Cas2 is a bacterial CRISPR-associated endoribonuclease. The site considered here is a largely helical surface with a neighbouring strand and loop, and the binder is a 124-residue nanobody.

Target sequence: MWMLVMFDLPVLEKAERKAASAFRNTLLDLGFEMSQFSVYLRFCTSQAQLDTLCKSVEQCLPEGGKVHVLQFTDKQYERTITYQGKSRQPSKKAPDQFDLF

Starting nanobody: EVQLVESGGGVVQPGRSLRLSCAASGFKLKWRDMHWVRQAPGKGLEWIGNIDFDGTTNYNPSLKSLVTISRDDSTNTLYLQMNSLRAEDTAIYYCARALYYDPDDPSDIEYDSWGKGTLVTVSS

Modelled complex:
Amino acid sequence: MWMLVMFDLPVLEKAERKAASAFRNTLLDLGFEMSQFSVYLRFCTSQAQLDTLCKSVEQCLPEGGKVHVLQFTDKQYERTITYQGKSRQPSKKAPDQFDLF
Amino acid sequence: EVQLVESGGGVVQPGRSLRLSCAASGFKLKWRDMHWVRQAPGKGLEWIGNIDFDGTTNYNPSLKSLVTISRDDSTNTLYLQMNSLRAEDTAIYYCARALYYDPDDPSDIEYDSWGKGTLVTVSS
């Protein structure tokens, strides 16, 4: 299963920029990888791991902006369609839990 | 455990080039904001430049023509290429991971991890 975090955070004030950067770096520390700007993705081996990560993300939320936390099955993730310009890219494959890391 | 280990320092003659390496462990360099900083004997820290999470490089204007920062995601290694070395380039060179960097105010950098440093001595 997969967890996706996407956000739109205020960055007008210096304190807001610092908070947004801290949130992004916390997602990386939790094992997320950047898929696109402000879109971070992580494979989870179980619902229990996903629930724990969701709580960790909640605990580090910035004051402002909007954050979505989405969950996908491996089959839903593998159906992801990616374009680079007008070219469709090869489909992604979810890792086996024994092939992780 | 987050670790940064610099290497490639030593004694070099003026006018020569040198490439420093920073091996990262406990995290991936990809998508992090990574910096090179140096400290000459008896002086404060001097920012050299960075490679941002999006791959954009920024340099101290006084050093811009002399240095290049790059990374290799497959080896999780950050590099600093220095050219036309001078005696004033003698310093301990550090790599560091930043939580925050404002490209409009490079004095406002928040670092969360530092390497031990590698000594570069430029001597004739």

The target's helical residues are Lys14, Arg17, Lys18, Ser21, Ala22, Arg24, Asn25, Leu28 and Asp29; Glu33 and Met34 lie on the strand and Phe37 in the loop. Numbering is sequential along each chain and follows no antibody scheme. All structures and binding outcomes here are computed, not measured. The starting nanobody serves as the current lead until a mutant improves on it.

## Mutant 1: R32I

Arg32 in the binder's CDR1 hydrogen-bonds to target Asn25, rests against Leu28 and forms a salt bridge with Asp29. With R32I in place, predicted binding is far weaker than for the current lead. No reliable bound arrangement emerges, plausibly because isoleucine cannot supply those polar links.

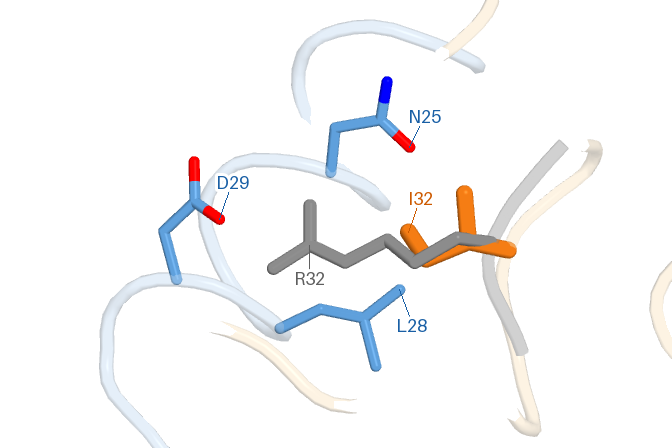
R32I near target Asn25, Leu28 and Asp29, with the old side chain gray, the new one orange and target residues blue. Only one of the repeated predictions is pictured each time, with dashes for its possible hydrogen bonds; the text counts only contacts that most of the models share.

## Mutant 2: Y100Q and E110S

In CDR3, Tyr100 lies against target Arg17 and Lys18, while Glu110 pairs with Lys18. Together, these mutations are predicted to hurt binding badly. Gln100 meets target Lys18 and Ala22, Ser110 makes no lasting contact, and surrounding interactions rearrange. Losing either the ring or the charge could be responsible.

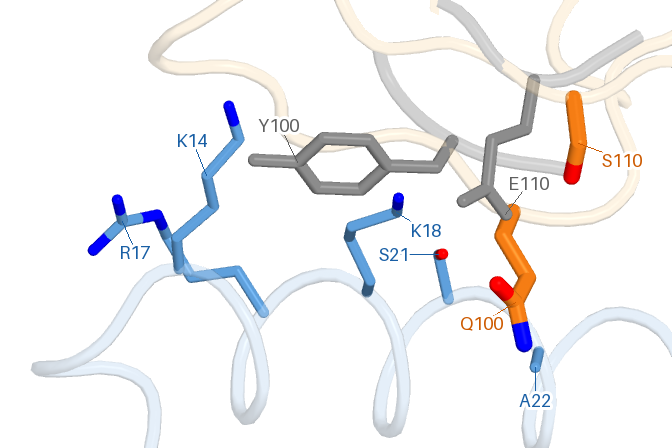
Y100Q and E110S with target Lys14, Arg17, Lys18, Ser21 and Ala22.

## Mutant 3: R32W and A98L

This mutant replaces Arg32, the partner of target Asn25, Leu28 and Asp29, and CDR3's Ala98, which grazes Asn25. The bottom line is much poorer predicted binding. The complex cannot be modelled with confidence. Losing arginine may be enough, though the larger Leu98 could contribute.

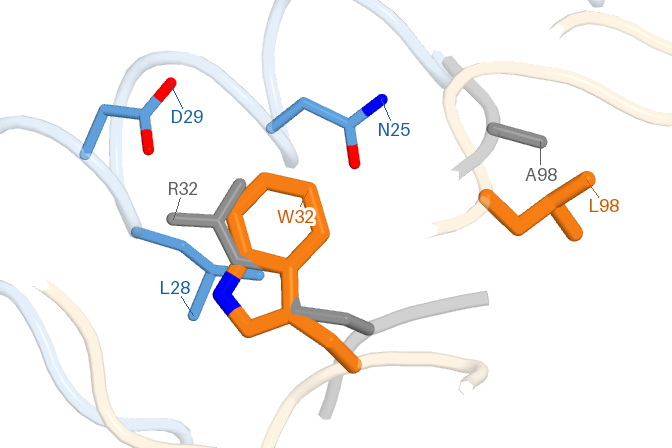
R32W and A98L with target Asn25, Leu28 and Asp29.

## Mutant 4: W31D

CDR1's Trp31 covers target Leu28 and Met34, and its backbone hydrogen-bonds to Arg24. Against the current lead, W31D is computed to be worse. Asp31 keeps the backbone bond and the Leu28 contact but loses Met34, suggesting that a short, charged side chain suits this hydrophobic patch poorly.

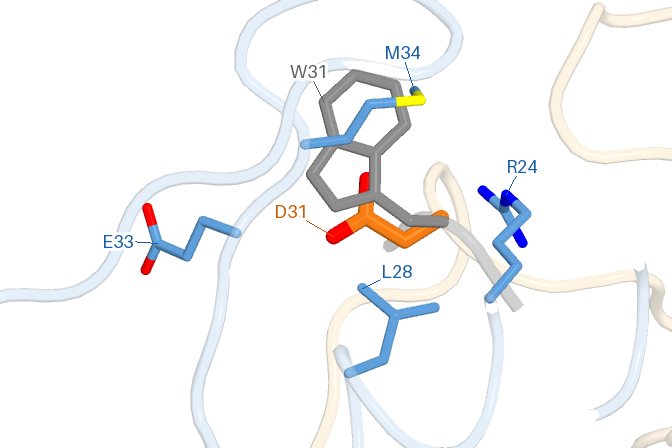
W31D with target Arg24, Leu28, Glu33 and Met34.

## Mutant 5: R32T

A small polar residue replaces binder Arg32, which spans target Asn25, Leu28 and Asp29. Predicted affinity falls sharply relative to the current lead. Thr32 only brushes Leu28, and the nanobody shifts, trading contacts elsewhere. Arginine's reach and charge both appear to help set its position.

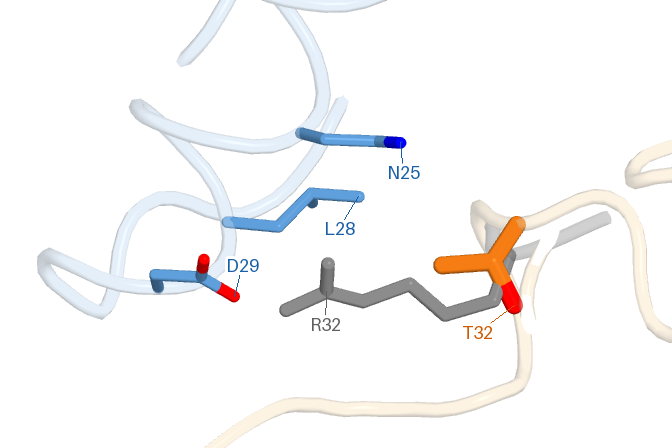
R32T with target Asn25, Leu28 and Asp29.

## Mutant 6: E110Y

Binder Glu110 lies along target Lys18 and forms a salt bridge with it. E110Y is expected to lower affinity. Tyr110 finds no stable partner, so the likely cost is the missing charge pair.

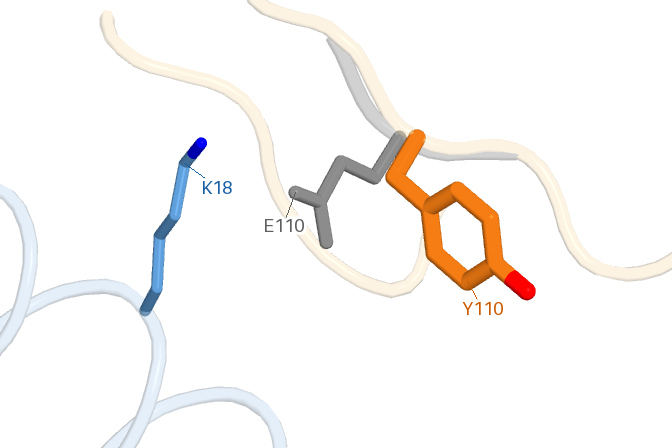
E110Y with target Lys18.

## Mutant 7: R97K and D108Y

In CDR3, Arg97 lightly touches target Asp29, and Asp108 forms salt bridges with Lys14 and Lys18. With both mutations in place, the modelled nanobody engages the target less well. Lys97 grazes target Asn25, while Tyr108 leans on Lys14 and hydrogen-bonds to Lys18. These neutral contacts may be poor substitutes for salt bridges, but neither mutation is tested alone.

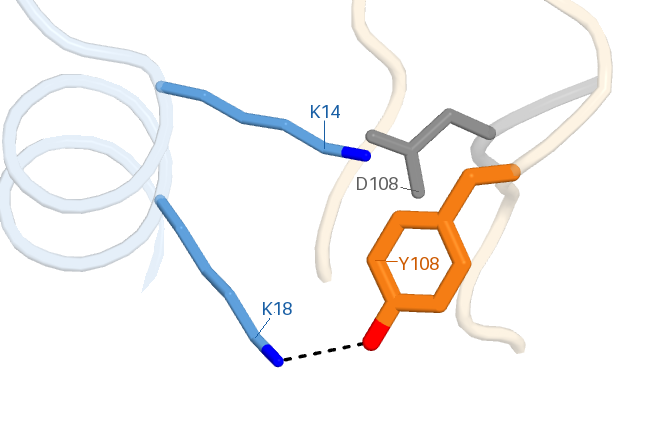
D108Y with target Lys14 and Lys18.

## Mutant 8: D54R and E110D

CDR2's Asp54 scarcely reaches target Phe37, and binder Glu110 pairs with target Lys18. The combination is predicted to help binding, and this mutant becomes the current lead.

Arg54 now lies against Phe37, and the shorter Asp110 retains the salt bridge. Binder Trp31 also gains contact with target Glu33, and binder Asp33 forms a salt bridge with target Arg24. Arginine often sits favorably against aromatic rings, which could explain the gain, although the credit cannot be divided.

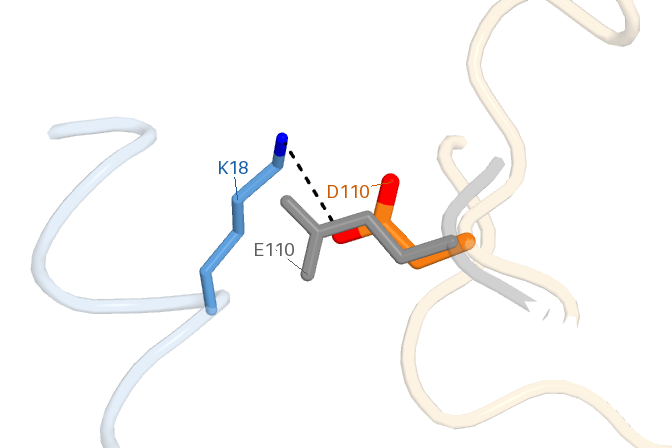
E110D with target Lys18.

## Mutant 9: L99I

CDR3's Leu99 rests on target Asn25 and hydrogen-bonds through its backbone to Ser21. The result for L99I is improved predicted binding, and it joins D54R and E110D in the current lead. Ile99 makes the same contacts, so they do not explain the gain; branching nearer the backbone might steady the loop.

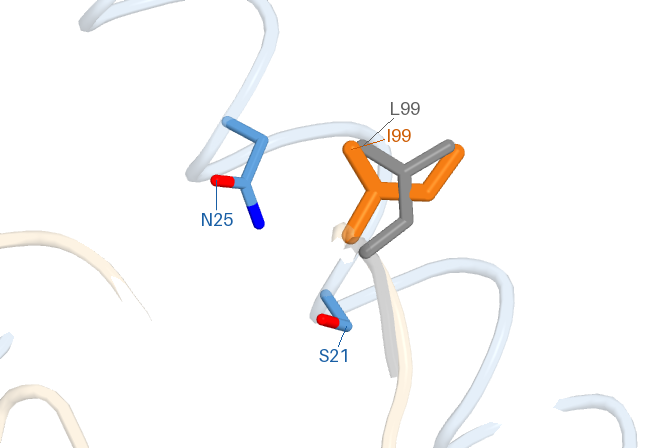
L99I with target Ser21 and Asn25.

## Mutant 10: W31Y

Binder Trp31 now covers target Leu28, Glu33 and Met34, with its backbone bonded to Arg24. W31Y is computed to be about equivalent to the current lead and is not carried forward. Tyr31 preserves all these contacts, suggesting that either aromatic ring provides the coverage aspartate lacks.

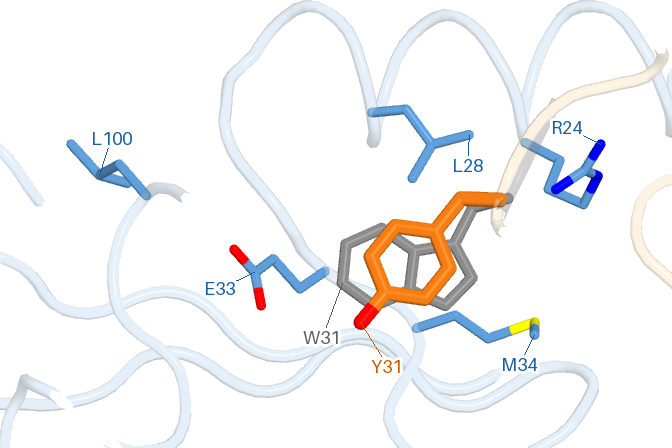
W31Y with target Arg24, Leu28, Glu33 and Met34.

## Mutant 11: I99Q

Binder Ile99 touches target Asn25 and makes a backbone hydrogen bond to Ser21. Predicted affinity decreases with I99Q. Gln99 keeps both interactions and adds a backbone bond to Asn25, so the contacts do not account for the loss. A branched hydrophobic side chain may suit this loop better.

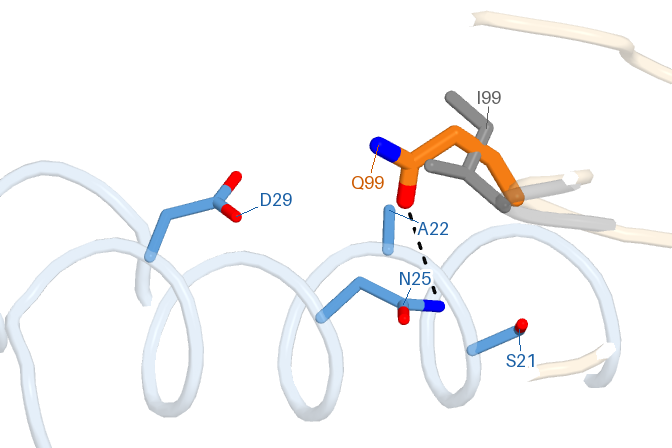
I99Q with target Ser21, Ala22, Asn25 and Asp29.

## Mutant 12: D33S and D108S

In the current lead, CDR1's Asp33 only skims target Arg24, while binder Asp108 bridges target Lys14 and Lys18. The two serines are expected to lower affinity. Ser33 has no persistent contact, Ser108 hardly reaches Lys14, and binder Trp31 loses target Glu33. Removing negative charge opposite a basic surface is the likely problem, at either position or both.

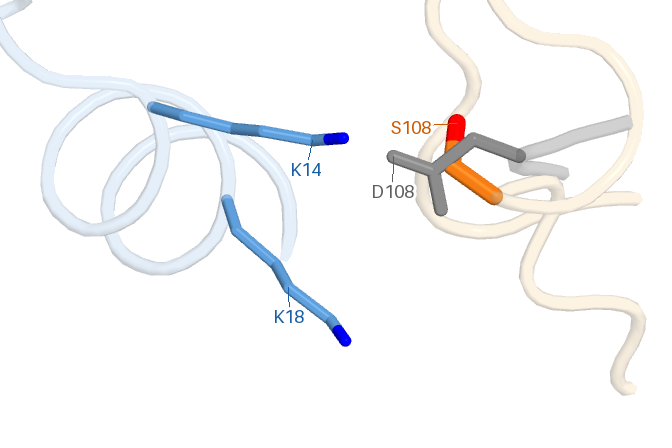
D108S with target Lys14 and Lys18.

## Mutant 13: D33E

This mutation lengthens binder Asp33, at the edge of target Arg24, and keeps its charge. With D33E in place, predicted engagement is worse. The new glutamate still only grazes Arg24, while target Glu33 rests against binder Lys28 instead of Trp31. Size may matter here, but these contacts offer no clear explanation.

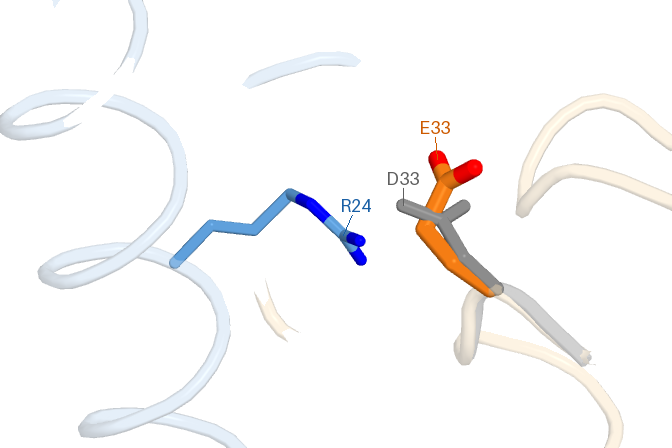
D33E with target Arg24.

## Mutant 14: R54F

Binder Arg54 sits against the ring of target Phe37. Exchanging it for phenylalanine is predicted to hurt binding. Phe54 also meets that ring, so contact alone does not explain the difference. A cation–π attraction, which neither phenylalanine nor the original aspartate can offer Phe37, is one possibility.

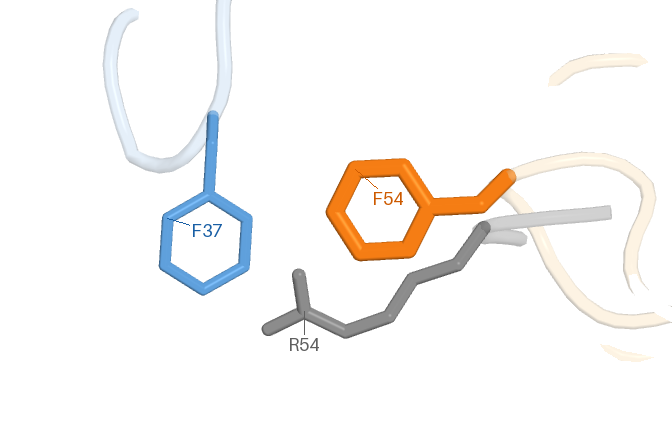
R54F with target Phe37.

## Mutant 15: D33W and F53N

Binder Asp33 brushes target Arg24, while CDR2's Phe53 nestles among Arg24, Met34 and Phe37. The upshot is far poorer predicted binding. Trp33 makes only glancing contact with target Ser21 and Arg24, and Asn53 retains only Arg24. Lost hydrophobic contact is a plausible cause, though the tryptophan's bulk may also interfere.

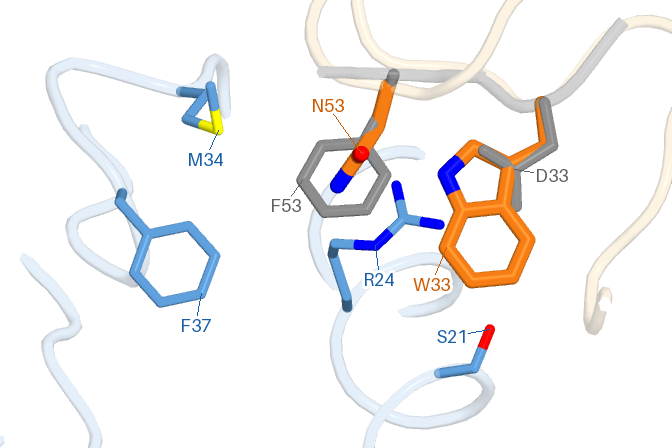
F53N and D33W with target Ser21, Arg24, Met34 and Phe37.

## Mutant 16: W31Y and Y100E

Binder Trp31 covers target Leu28, Glu33 and Met34, and binder Tyr100 lies along target Arg17 and Lys18. Compared with the current lead, this mutant is computed to be far worse.

Tyr31 preserves its contacts, but Glu100 exchanges target Arg17 for Ala22, and binder Asp110 loses its salt bridge despite new contacts elsewhere in CDR3. Since W31Y alone changes little, Y100E is the probable cause. As with Gln100, the missing ring may matter, and negative charge does not appear to compensate.

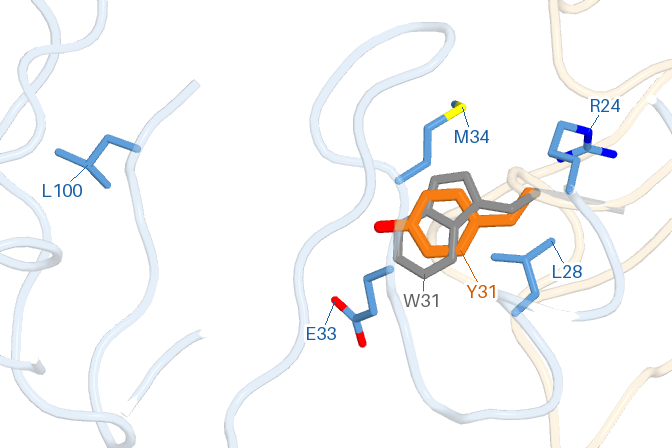
W31Y with target Arg24, Leu28, Glu33 and Met34.

## The final design

The best design is mutant 9, carrying D54R, L99I and E110D. It is predicted to bind far better than the starting nanobody, with a confidently modelled interface.

Final sequence: EVQLVESGGGVVQPGRSLRLSCAASGFKLKWRDMHWVRQAPGKGLEWIGNIDFRGTTNYNPSLKSLVTISRDDSTNTLYLQMNSLRAEDTAIYYCARAIYYDPDDPSDIDYDSWGKGTLVTVSS

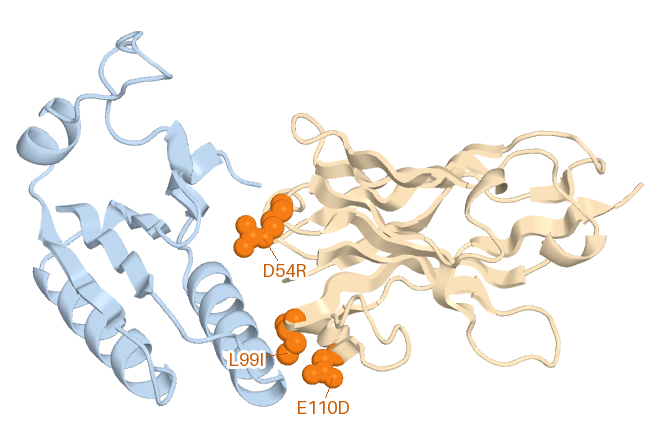
The final complex, with the target pale blue, the binder pale orange and side chains that differ from the start as orange spheres.

## What this target wants

In CDR1, the predictions favor Arg32 reaching target Asn25 and Asp29, and tryptophan or tyrosine at position 31 covering target Leu28 and Met34. In CDR2, they favor Phe53 and Arg54 around target Phe37. In CDR3, they favor Ile99 against target Asn25, Tyr100 along Arg17 and Lys18, and aspartates at 108 and 110 facing the target's lysines. Support for binder positions 53, 100 and 108 comes only from paired mutations. Binder Lys28 and Arg97 add salt bridges to target Glu33 and Asp29, respectively, though their importance is not isolated.

The predictions argue against replacing binder Arg32, exchanging the interface aromatics for polar or acidic residues, neutralizing positions 108 and 110, or enlarging binder Asp33.